Redesigning a three-helix minibinder against a NUDIX domain protein, trial by trial

The target is a NUDIX domain-containing protein from Pseudomonadota; the NUDIX family is best known for enzymes that hydrolyse nucleotide-like compounds. The binder is a minibinder of 66 residues.

Target sequence: MSTAAGAPAKRKLGLHLFLRAMLSPVAFGAHALVEDEHGRILLARHTYTYRHGWLLPGGGAGRGEAASDAVIRELREEVGLTAYRSCELFGLYTRKSVLATNAIALFRVRGAVLSFRPNFEVREIVFADPAAPPPGTAPGVLRRLAELRGEAPQSPYW

Starting design: GFNMTKGEVLAQIDRRIRDADKRKLPVLASKLDQVFDDVRFTNDPDLIEYIYEAAAQFVEDAEKAQ

In silico complex, binder last:
């Protein structure tokens, strides 16, 4: 353990990070509802998602990267996407956090062709019935699956 | 300086969530779970560093309160 031996260690945030926090940072992410021919939805179990075993694939958008490009890039990296027929916006959501506001663009992806192998980010994938997702599916994912089934109106919140 | 990848930060925060659950510290676990998602939803390295340092402070504060 590195001891906080100097004053800078106790205030680990530099001036630039402090100013960023004061500007109410926004994280921008893109996630996918990858739908198969039977209406099942791709779920992924990441290597580092201890509490929420099953999540929708996706991740943060890069600087200047369109959200639709980000979600396709993440699908290629995480689940081995090699082709798809369509990628359409399903909804835009806000998640409030203790440190940041998250803006999350959720896309519906159809006609996906996957060449999945377990990797550094994703341990396992499954195509799940949106009405009966596996145990340990994240609460935000459960809410999106209910919206997809038409059993809840789309929320502005994740 | 800060020299962790996004993946390393996520793995570290995930481990700390697991430890907080083992210790029956639900407030800490909830805070860490929120910051985990903050990291997942950004590729901005400065924001990732800010979030990681804040997470470390949350753990330190909880350990001092025990």
């Amino acid at each position: 353990m590195s001891t906080a031996a100097g004053a800078p260690a106790k205030r680990k945030l530099g001036l630039h990070l402090f100013l960023r926090a004061m500007l109410s940072p926004v994280a921008f992410g893109a996630h996918a509802l990858v739908e198969d021919e039977h209406g099942r939805i791709l779920l992924a179990r990441h290597t580092y998602t201890y509490r929420h075993g099953w999540l929708l694939p996706g991740g943060g958008a890069g600087r200047g990267e369109a959200a639709s490009d980000a979600v396709i890039r993440e699908l290629r990296e995480e689940v081995g996407l090699t082709a798809y027929r369509s990628c359409e916006l399903f909804g835009l959501y806000t998640r409030k956090s203790v440190l940041a506001t998250n803006a999350i663009a959720l896309f519906r992806v159809r006609g996906a062709v996957l060449s999945f192998r377990p990797n550094f980010e994703v341990r396992e994938i499954v195509f799940a019935d949106p009405a009966a997702p596996p145990p340990g599916t994240a609460p935000g994912v459960l809410r999106r699956l209910a919206e997809l089934r038409g059993e809840a109106p789309q929320s502005p919140y994740w | 300086g800060f020299n962790m990848t996004k993946g390393e930060v996520l793995a570290q925060i995930d481990r700390r969530i697991r430890d907080a659950d083992k210790r029956k510290l639900p407030v800490l676990a909830s805070k860490l779970d929120q910051v985990f998602d903050d990291v997942r939803f950004t590729n901005d390295p400065d924001l990732i560093e800010y979030i990681y340092e804040a997470a470390a402070q949350f753990v330190e504060d909880a350990e001092k309160a025990q």

Every structure and every outcome here is computed: each verdict reports how a structure prediction model sees the interface, and none comes from a laboratory measurement.

How does the starting design sit? It places three helices against the target. Helix 1 lies along the target loop from Tyr48 to Arg51, with binder Leu10 on Tyr48 and binder Asp21 paired with Arg51. Helix 2 runs beside target Arg95 and the stretch from Ser97 to Asn102, and its far end, at binder Phe41, reaches the target strand at Phe28. Helix 3 sets binder Leu47, Tyr50 and Ile51 against a greasy patch that includes target Pro25, Ala27, Leu17 and Leu99. This design is the first baseline. Each trial is compared with the baseline of the moment, and a variant replaces it only when it is predicted to be better.

1. Could Asp37→Trp, on helix 2, weaken the interaction with the target? Prediction: unlikely; it should strengthen it, and the variant becomes the baseline. Asp37 rests only against target Arg95. Trp37 keeps that contact and adds packing on His52 and Leu55, plus a hydrogen bond to His52. The likely reason is size: a broad aromatic side chain covers target surface that a short acid cannot reach.

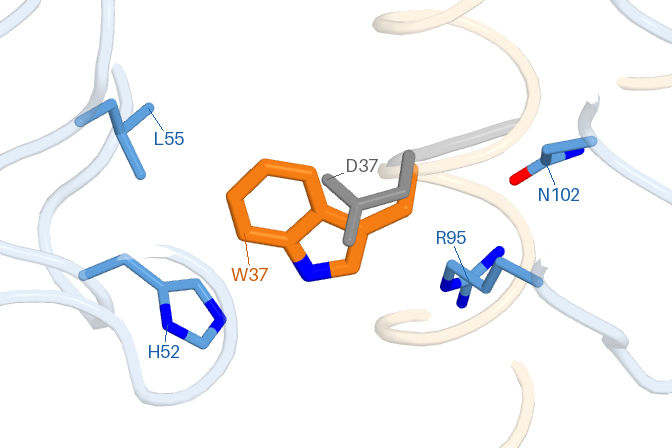
Asp37→Trp in close-up, with the old side chain in gray, the new one in orange and target residues His52, Leu55, Arg95 and Asn102 in blue. The close-ups each come from a single predicted structure, whose polar contacts are dashed; the description keeps to bonds found in a majority of the models.

2. Is the Asp38→Asn/Phe41→Asp variant, with both replacements on helix 2, worse at binding the target than the baseline? Prediction: no, it is better, and both replacements are carried forward. Asn38 gives up the salt bridge of Asp38 with target Arg95 but keeps hydrogen bonds to Ser97 and Asn102 and gains one to the backbone of Ala100. Phe41 packs on His31, Asn102 and Ile104; Asp41 instead hydrogen-bonds to His31 and Asn102 and forms its own salt bridge with Arg95. Perhaps an acid suits these polar neighbours better than a greasy ring, but the pair is tested together, so neither replacement can claim the gain.

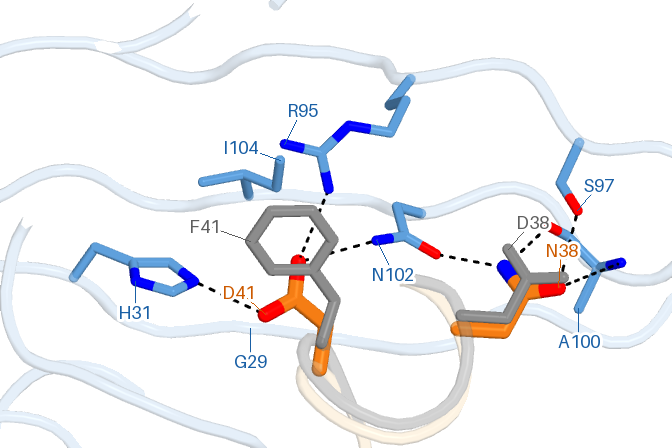
Asp38→Asn/Phe41→Asp, shown with target residues Gly29, His31, Arg95, Ser97, Ala100, Asn102 and Ile104.

3. How does Arg18→Tyr, on helix 1, compare with the baseline? Prediction: it probably matches it, so the baseline stays. Arg18 packs on target Tyr50, whereas Tyr18 makes only slight contact with Arg51. Around it the acids trade places: binder Asp21 loses its salt bridge with Arg51, and binder Asp14 picks one up. That exchange may be why the change costs so little, since Arg51 still has an acidic partner.

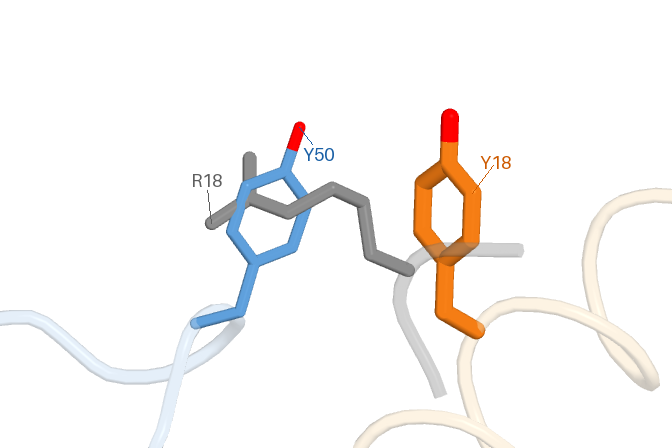
Arg18→Tyr, shown with target residue Tyr50.

4. Take Leu10→Arg, on helix 1: is binding to the target increased, decreased or unchanged? Prediction: decreased, and by a large margin; the baseline stays. Leu10 packs on the ring of target Tyr48. With Arg10 the model no longer places the binder with any confidence, so there are no new contacts to read. One plausible inference is that a long charged side chain is a poor substitute for a compact greasy one against that ring.

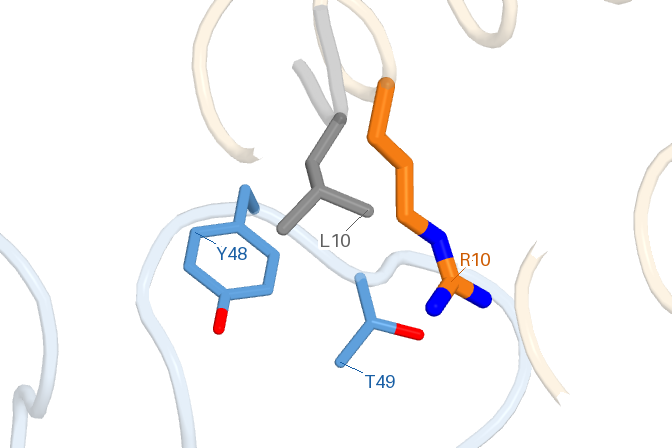
Leu10→Arg, laid onto the pose of the earlier design, with target residues Tyr48 and Thr49.

5. Would the Asp21→Ser/Leu47→Lys variant, changed on helix 1 and helix 3, be preferred over the baseline for engaging the target? Prediction: no, the baseline binds far better, and it stays. Asp21 holds target Tyr50 by a hydrogen bond and Arg51 by a salt bridge; Ser21 has no lasting contact with the target. Leu47 packs on Pro25 and Ala27; Lys47 turns to Ser24 instead, with a hydrogen bond. The variant thus loses both a charge pair and a greasy contact, which probably explains the drop, though the trial cannot say which loss matters more.

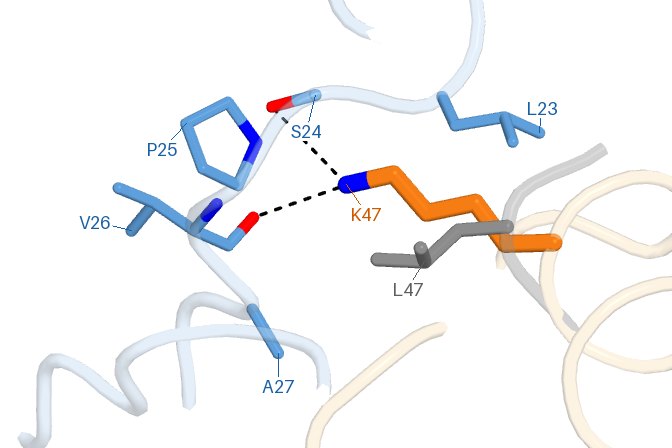
Leu47→Lys from the paired variant, shown with target residues Leu23, Ser24, Pro25, Val26 and Ala27.

6. What is the effect of Gly7→Arg, near the start of helix 1, on binding to the target? Prediction: positive, and Arg7 joins the baseline. Gly7 has no side chain and no steady contact with the target. Arg7 packs on Tyr48 and Phe120 and forms a salt bridge with Glu121. The inference is simple: a long, positively charged side chain can reach an acidic residue that the starting helix leaves unused.

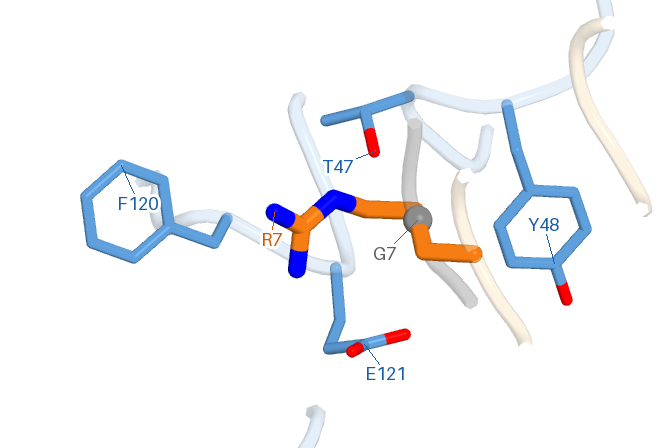
Gly7→Arg, shown with target residues Thr47, Tyr48, Phe120 and Glu121.

7. Could Ala11→Ser, on helix 1, weaken the interaction with the target? Prediction: unlikely; it should stay similar, and the baseline is kept. Ala11 packs on target Tyr48, and so does Ser11. The only other change is on helix 3, where binder Leu47 no longer touches target Ala100. The two side chains are nearly the same size, and the added hydroxyl finds no partner on the target, which fits a neutral result.

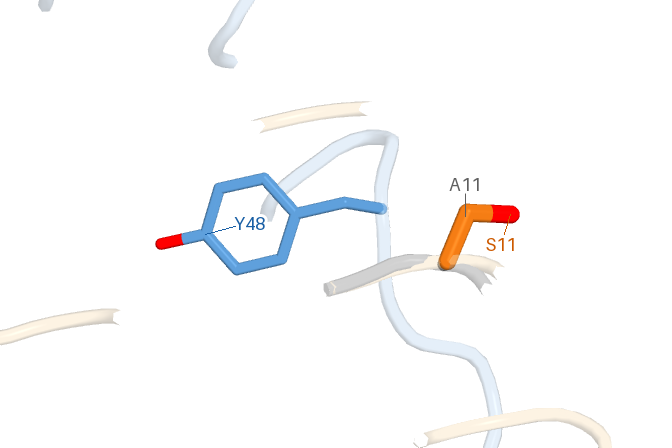
Ala11→Ser, shown with target residue Tyr48.

8. Is the Asn38→Leu variant, changed on helix 2, worse at binding the target than the baseline? Prediction: no, it is equivalent, and the baseline keeps Asn38. Asn38 hydrogen-bonds to target Ser97 and to the backbone of Ala100. Leu38 gives up both bonds but packs on Ser97, Leu99, Ala100 and Asn102. The likely reading is an even trade of polar contacts for greasy ones, at a spot where the target offers both.

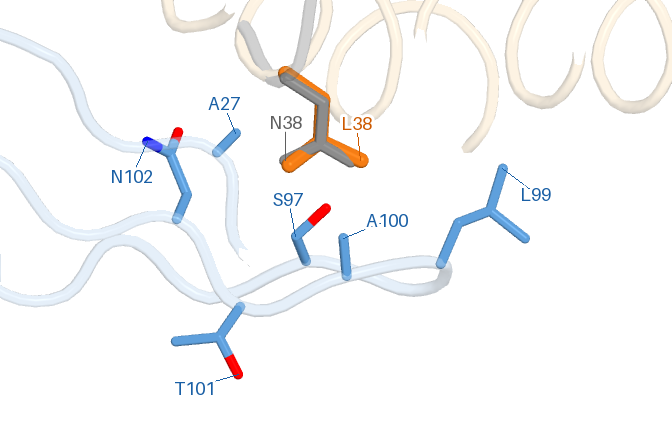
Asn38→Leu, shown with target residues Ala27, Ser97, Leu99, Ala100, Thr101 and Asn102.

9. How does Asn38→Arg/Asp41→Ser, a double change on helix 2, compare with the baseline? Prediction: it probably underperforms badly, so the baseline stays. In the baseline, Asn38 bonds to Ser97 and the backbone of Ala100, while Asp41 hydrogen-bonds to His31 and Asn102. The variant has no confidently modelled placement, so its own contacts cannot be described. Arg38 is bulkier and charged, and Ser41 is shorter and uncharged; either could be at fault, and this trial does not separate them.

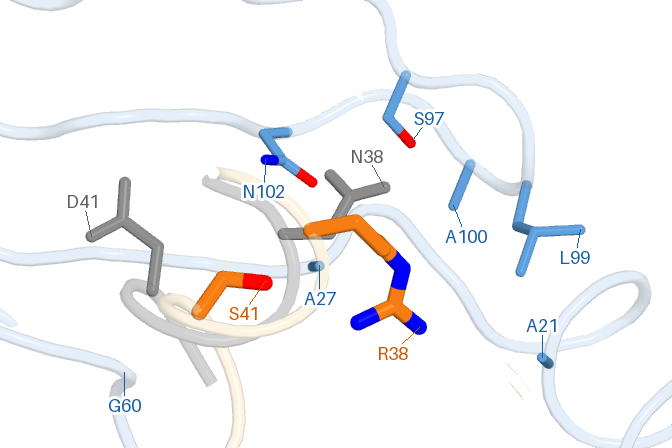
Asn38→Arg/Asp41→Ser, shown with target residues Ala21, Ala27, Gly60, Ser97, Leu99, Ala100 and Asn102.

10. Take Asp41→Phe, which restores the starting residue at this position while Asn38 stays: is binding increased, decreased or unchanged? Prediction: decreased, by a large margin; Asp41 remains in the baseline. Phe41 packs on target Ala27, Gly29, His31 and Gly59, and the backbone pairing with Phe28 survives. What disappears is the pair of side-chain hydrogen bonds to His31 and Asn102. So packing is not lacking here; the probable cost is leaving those polar groups without their partner.

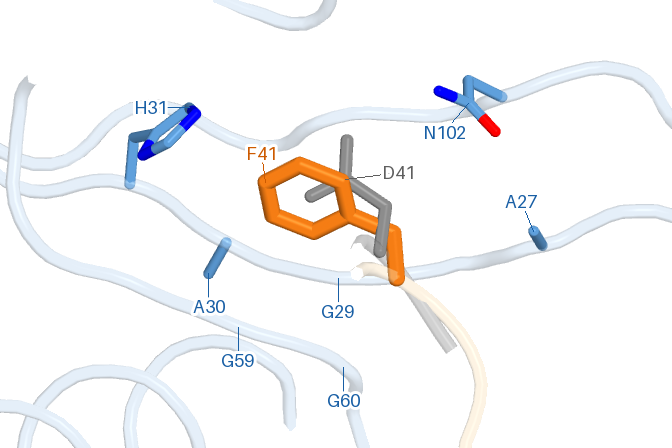
Asp41→Phe, shown with target residues Ala27, Gly29, Ala30, His31, Gly59, Gly60 and Asn102.

11. Would the Arg18→Asp variant, changed on helix 1, be preferred over the baseline for engaging the target? Prediction: no; neither binds better, and the baseline stays. Arg18 packs on target Tyr50 and Arg51. Asp18 forms a salt bridge with Arg51, while neighbouring Asp14 loses its hydrogen bonds to the backbone of Tyr50 and Arg51. The new charge pair plausibly makes up for what Asp14 gives up. As with Tyr18 earlier, this position appears tolerant.

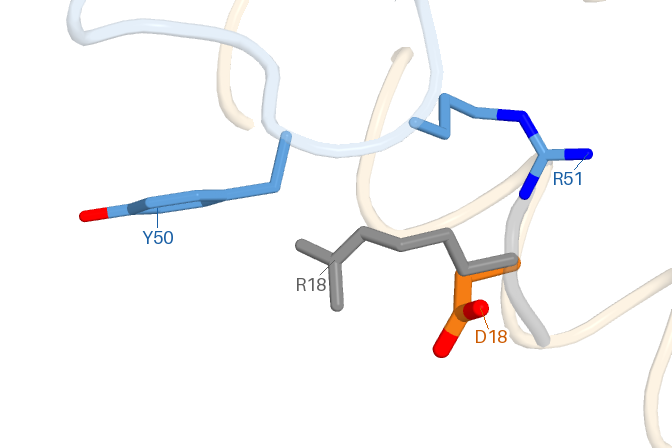
Arg18→Asp, shown with target residues Tyr50 and Arg51.

12. What is the effect of Arg7→Asp, on helix 1, on binding to the target? Prediction: negative, and strongly so; Arg7 stays in the baseline. Arg7 packs on Tyr48 and Phe120 and pairs with Glu121. Asp7 loses all of this and sets one negative charge near another. Repulsion from Glu121, on top of the lost contacts, is the likely reason, and it agrees with the gain seen when Arg7 first appears.

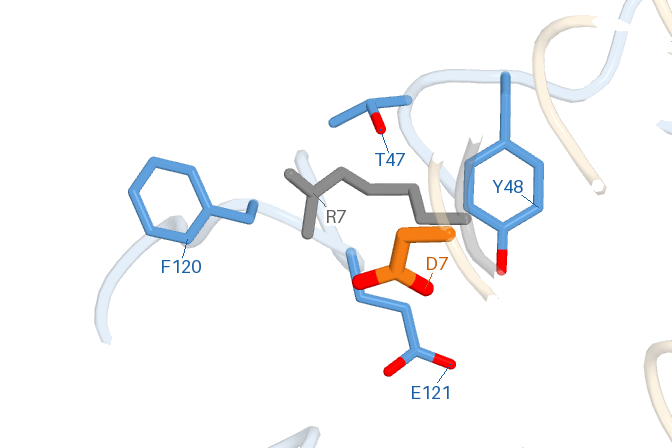
Arg7→Asp, shown with target residues Thr47, Tyr48, Phe120 and Glu121.

13. Could Lys31→Arg, on helix 2, weaken the interaction with the target? Prediction: unlikely; it should stay similar, so the baseline is unchanged. Lys31 only grazes target Val98, and Arg31 has no steady contact at all. Both side chains are long and positively charged, and neither does real work at the interface, so a neutral result is what one would expect.

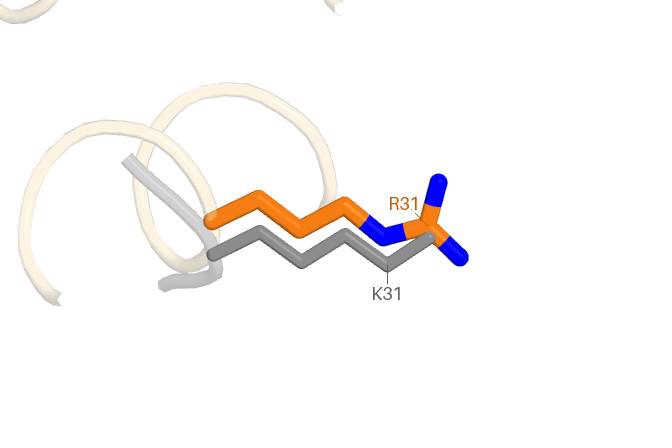
Lys31→Arg, with no target residue close enough to be drawn.

14. Is the Leu10→Trp variant, changed on helix 1, worse at binding the target than the baseline? Prediction: yes, it is far worse, and Leu10 stays. Leu10 packs on target Tyr48; Trp10 leaves that ring and lies on His46. Nearby, binder Phe36 also loses Tyr48, and Arg18 loses Arg51. Trp is greasy too, so the trouble is probably its bulk. Beside the Arg10 result, this suggests that the site wants a side chain both greasy and compact.

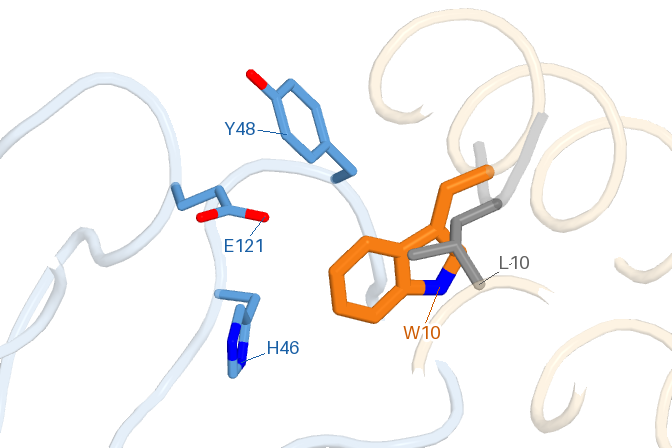
Leu10→Trp, shown with target residues His46, Tyr48 and Glu121.

15. How does Phe58→Tyr, on helix 3, compare with the baseline? Prediction: it probably matches it, and the baseline stays. Phe58 packs on target Val98 and Leu99; Tyr58 keeps Val98 and lets Leu99 go. Elsewhere, binder Gln34 gains contact with Val98, and binder Asp41 forms a salt bridge with Arg95. The aromatic ring is retained and the added hydroxyl makes no listed bond, so a small effect is reasonable.

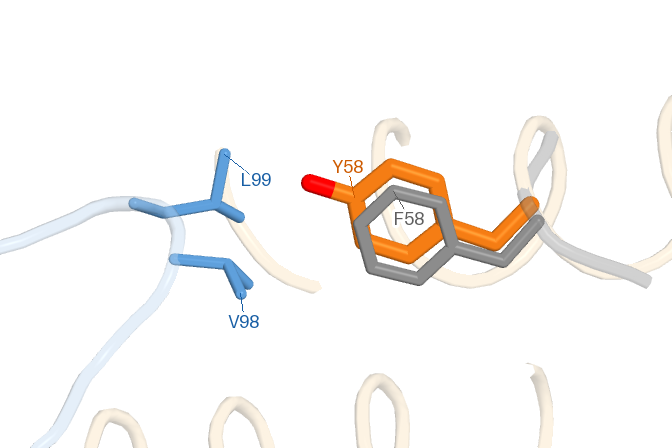
Phe58→Tyr, shown with target residues Val98 and Leu99.

16. Take Ile51→Val, on helix 3: is binding to the target increased, decreased or unchanged? Prediction: increased, and Val51 enters the baseline. Ile51 barely meets target Leu99, while the slightly smaller Val51 packs on it. Other contacts shift as well: binder Tyr50 reaches Pro25 and binder Glu60 pairs with Lys10, but binder Val35 loses Leu99 and Phe58 loses Val98. A better fit against Leu99 may contribute, yet with gains and losses this mixed, the contacts explain the result only in part.

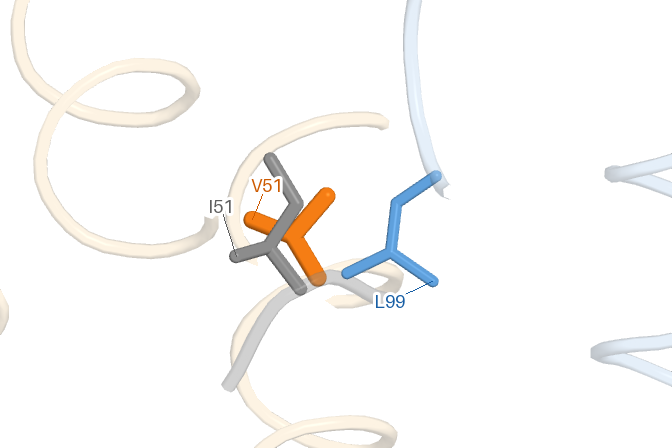
Ile51→Val, shown with target residue Leu99.

That was the last trial, and its variant is the best design overall. It differs from the start by Gly7→Arg, Asp37→Trp, Asp38→Asn, Phe41→Asp and Ile51→Val, and it is predicted to bind far better than the starting design.

Final design: GFNMTKREVLAQIDRRIRDADKRKLPVLASKLDQVFWNVRDTNDPDLIEYVYEAAAQFVEDAEKAQ

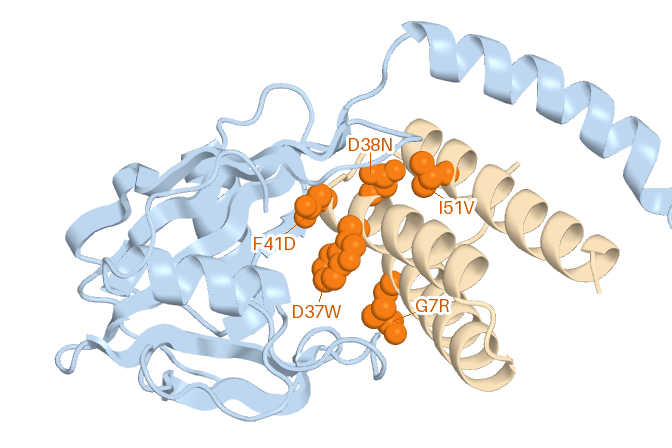
The whole final complex, with the target in pale blue, the binder in pale orange and the side chains that differ from the start as orange spheres.

So what does this target want from a binder? The predictions favor a compact, greasy side chain at position 10, facing target Tyr48, since both a charged and a bulky aromatic replacement fare far worse. At position 7 they favor a long positive side chain near Glu121 and Phe120, and they warn against an acid there. At position 37 they favor a large aromatic that spans His52, Leu55 and Arg95.

Position 41 calls for an acid that can bond to His31 and Asn102: putting Phe back is strongly disfavored, even though it packs well. Position 38 accepts Asn or Leu equally; Arg appears only in a failed pair, so the case against it stays open. On helix 3, Val at 51 is modestly preferred to Ile beside Leu99. Keeping Leu47 on Pro25 and Ala27, and an acid at 21 near Arg51, looks prudent, though those two are only tested together.

Positions 11, 18, 31 and 58 tolerate the replacements tried, which makes them reasonable places to adjust other properties. The broad lesson, still a prediction, is to match each patch in kind: grease on Tyr48 and Leu99, positive charge by Glu121, and polar or acidic groups by His31 and Asn102.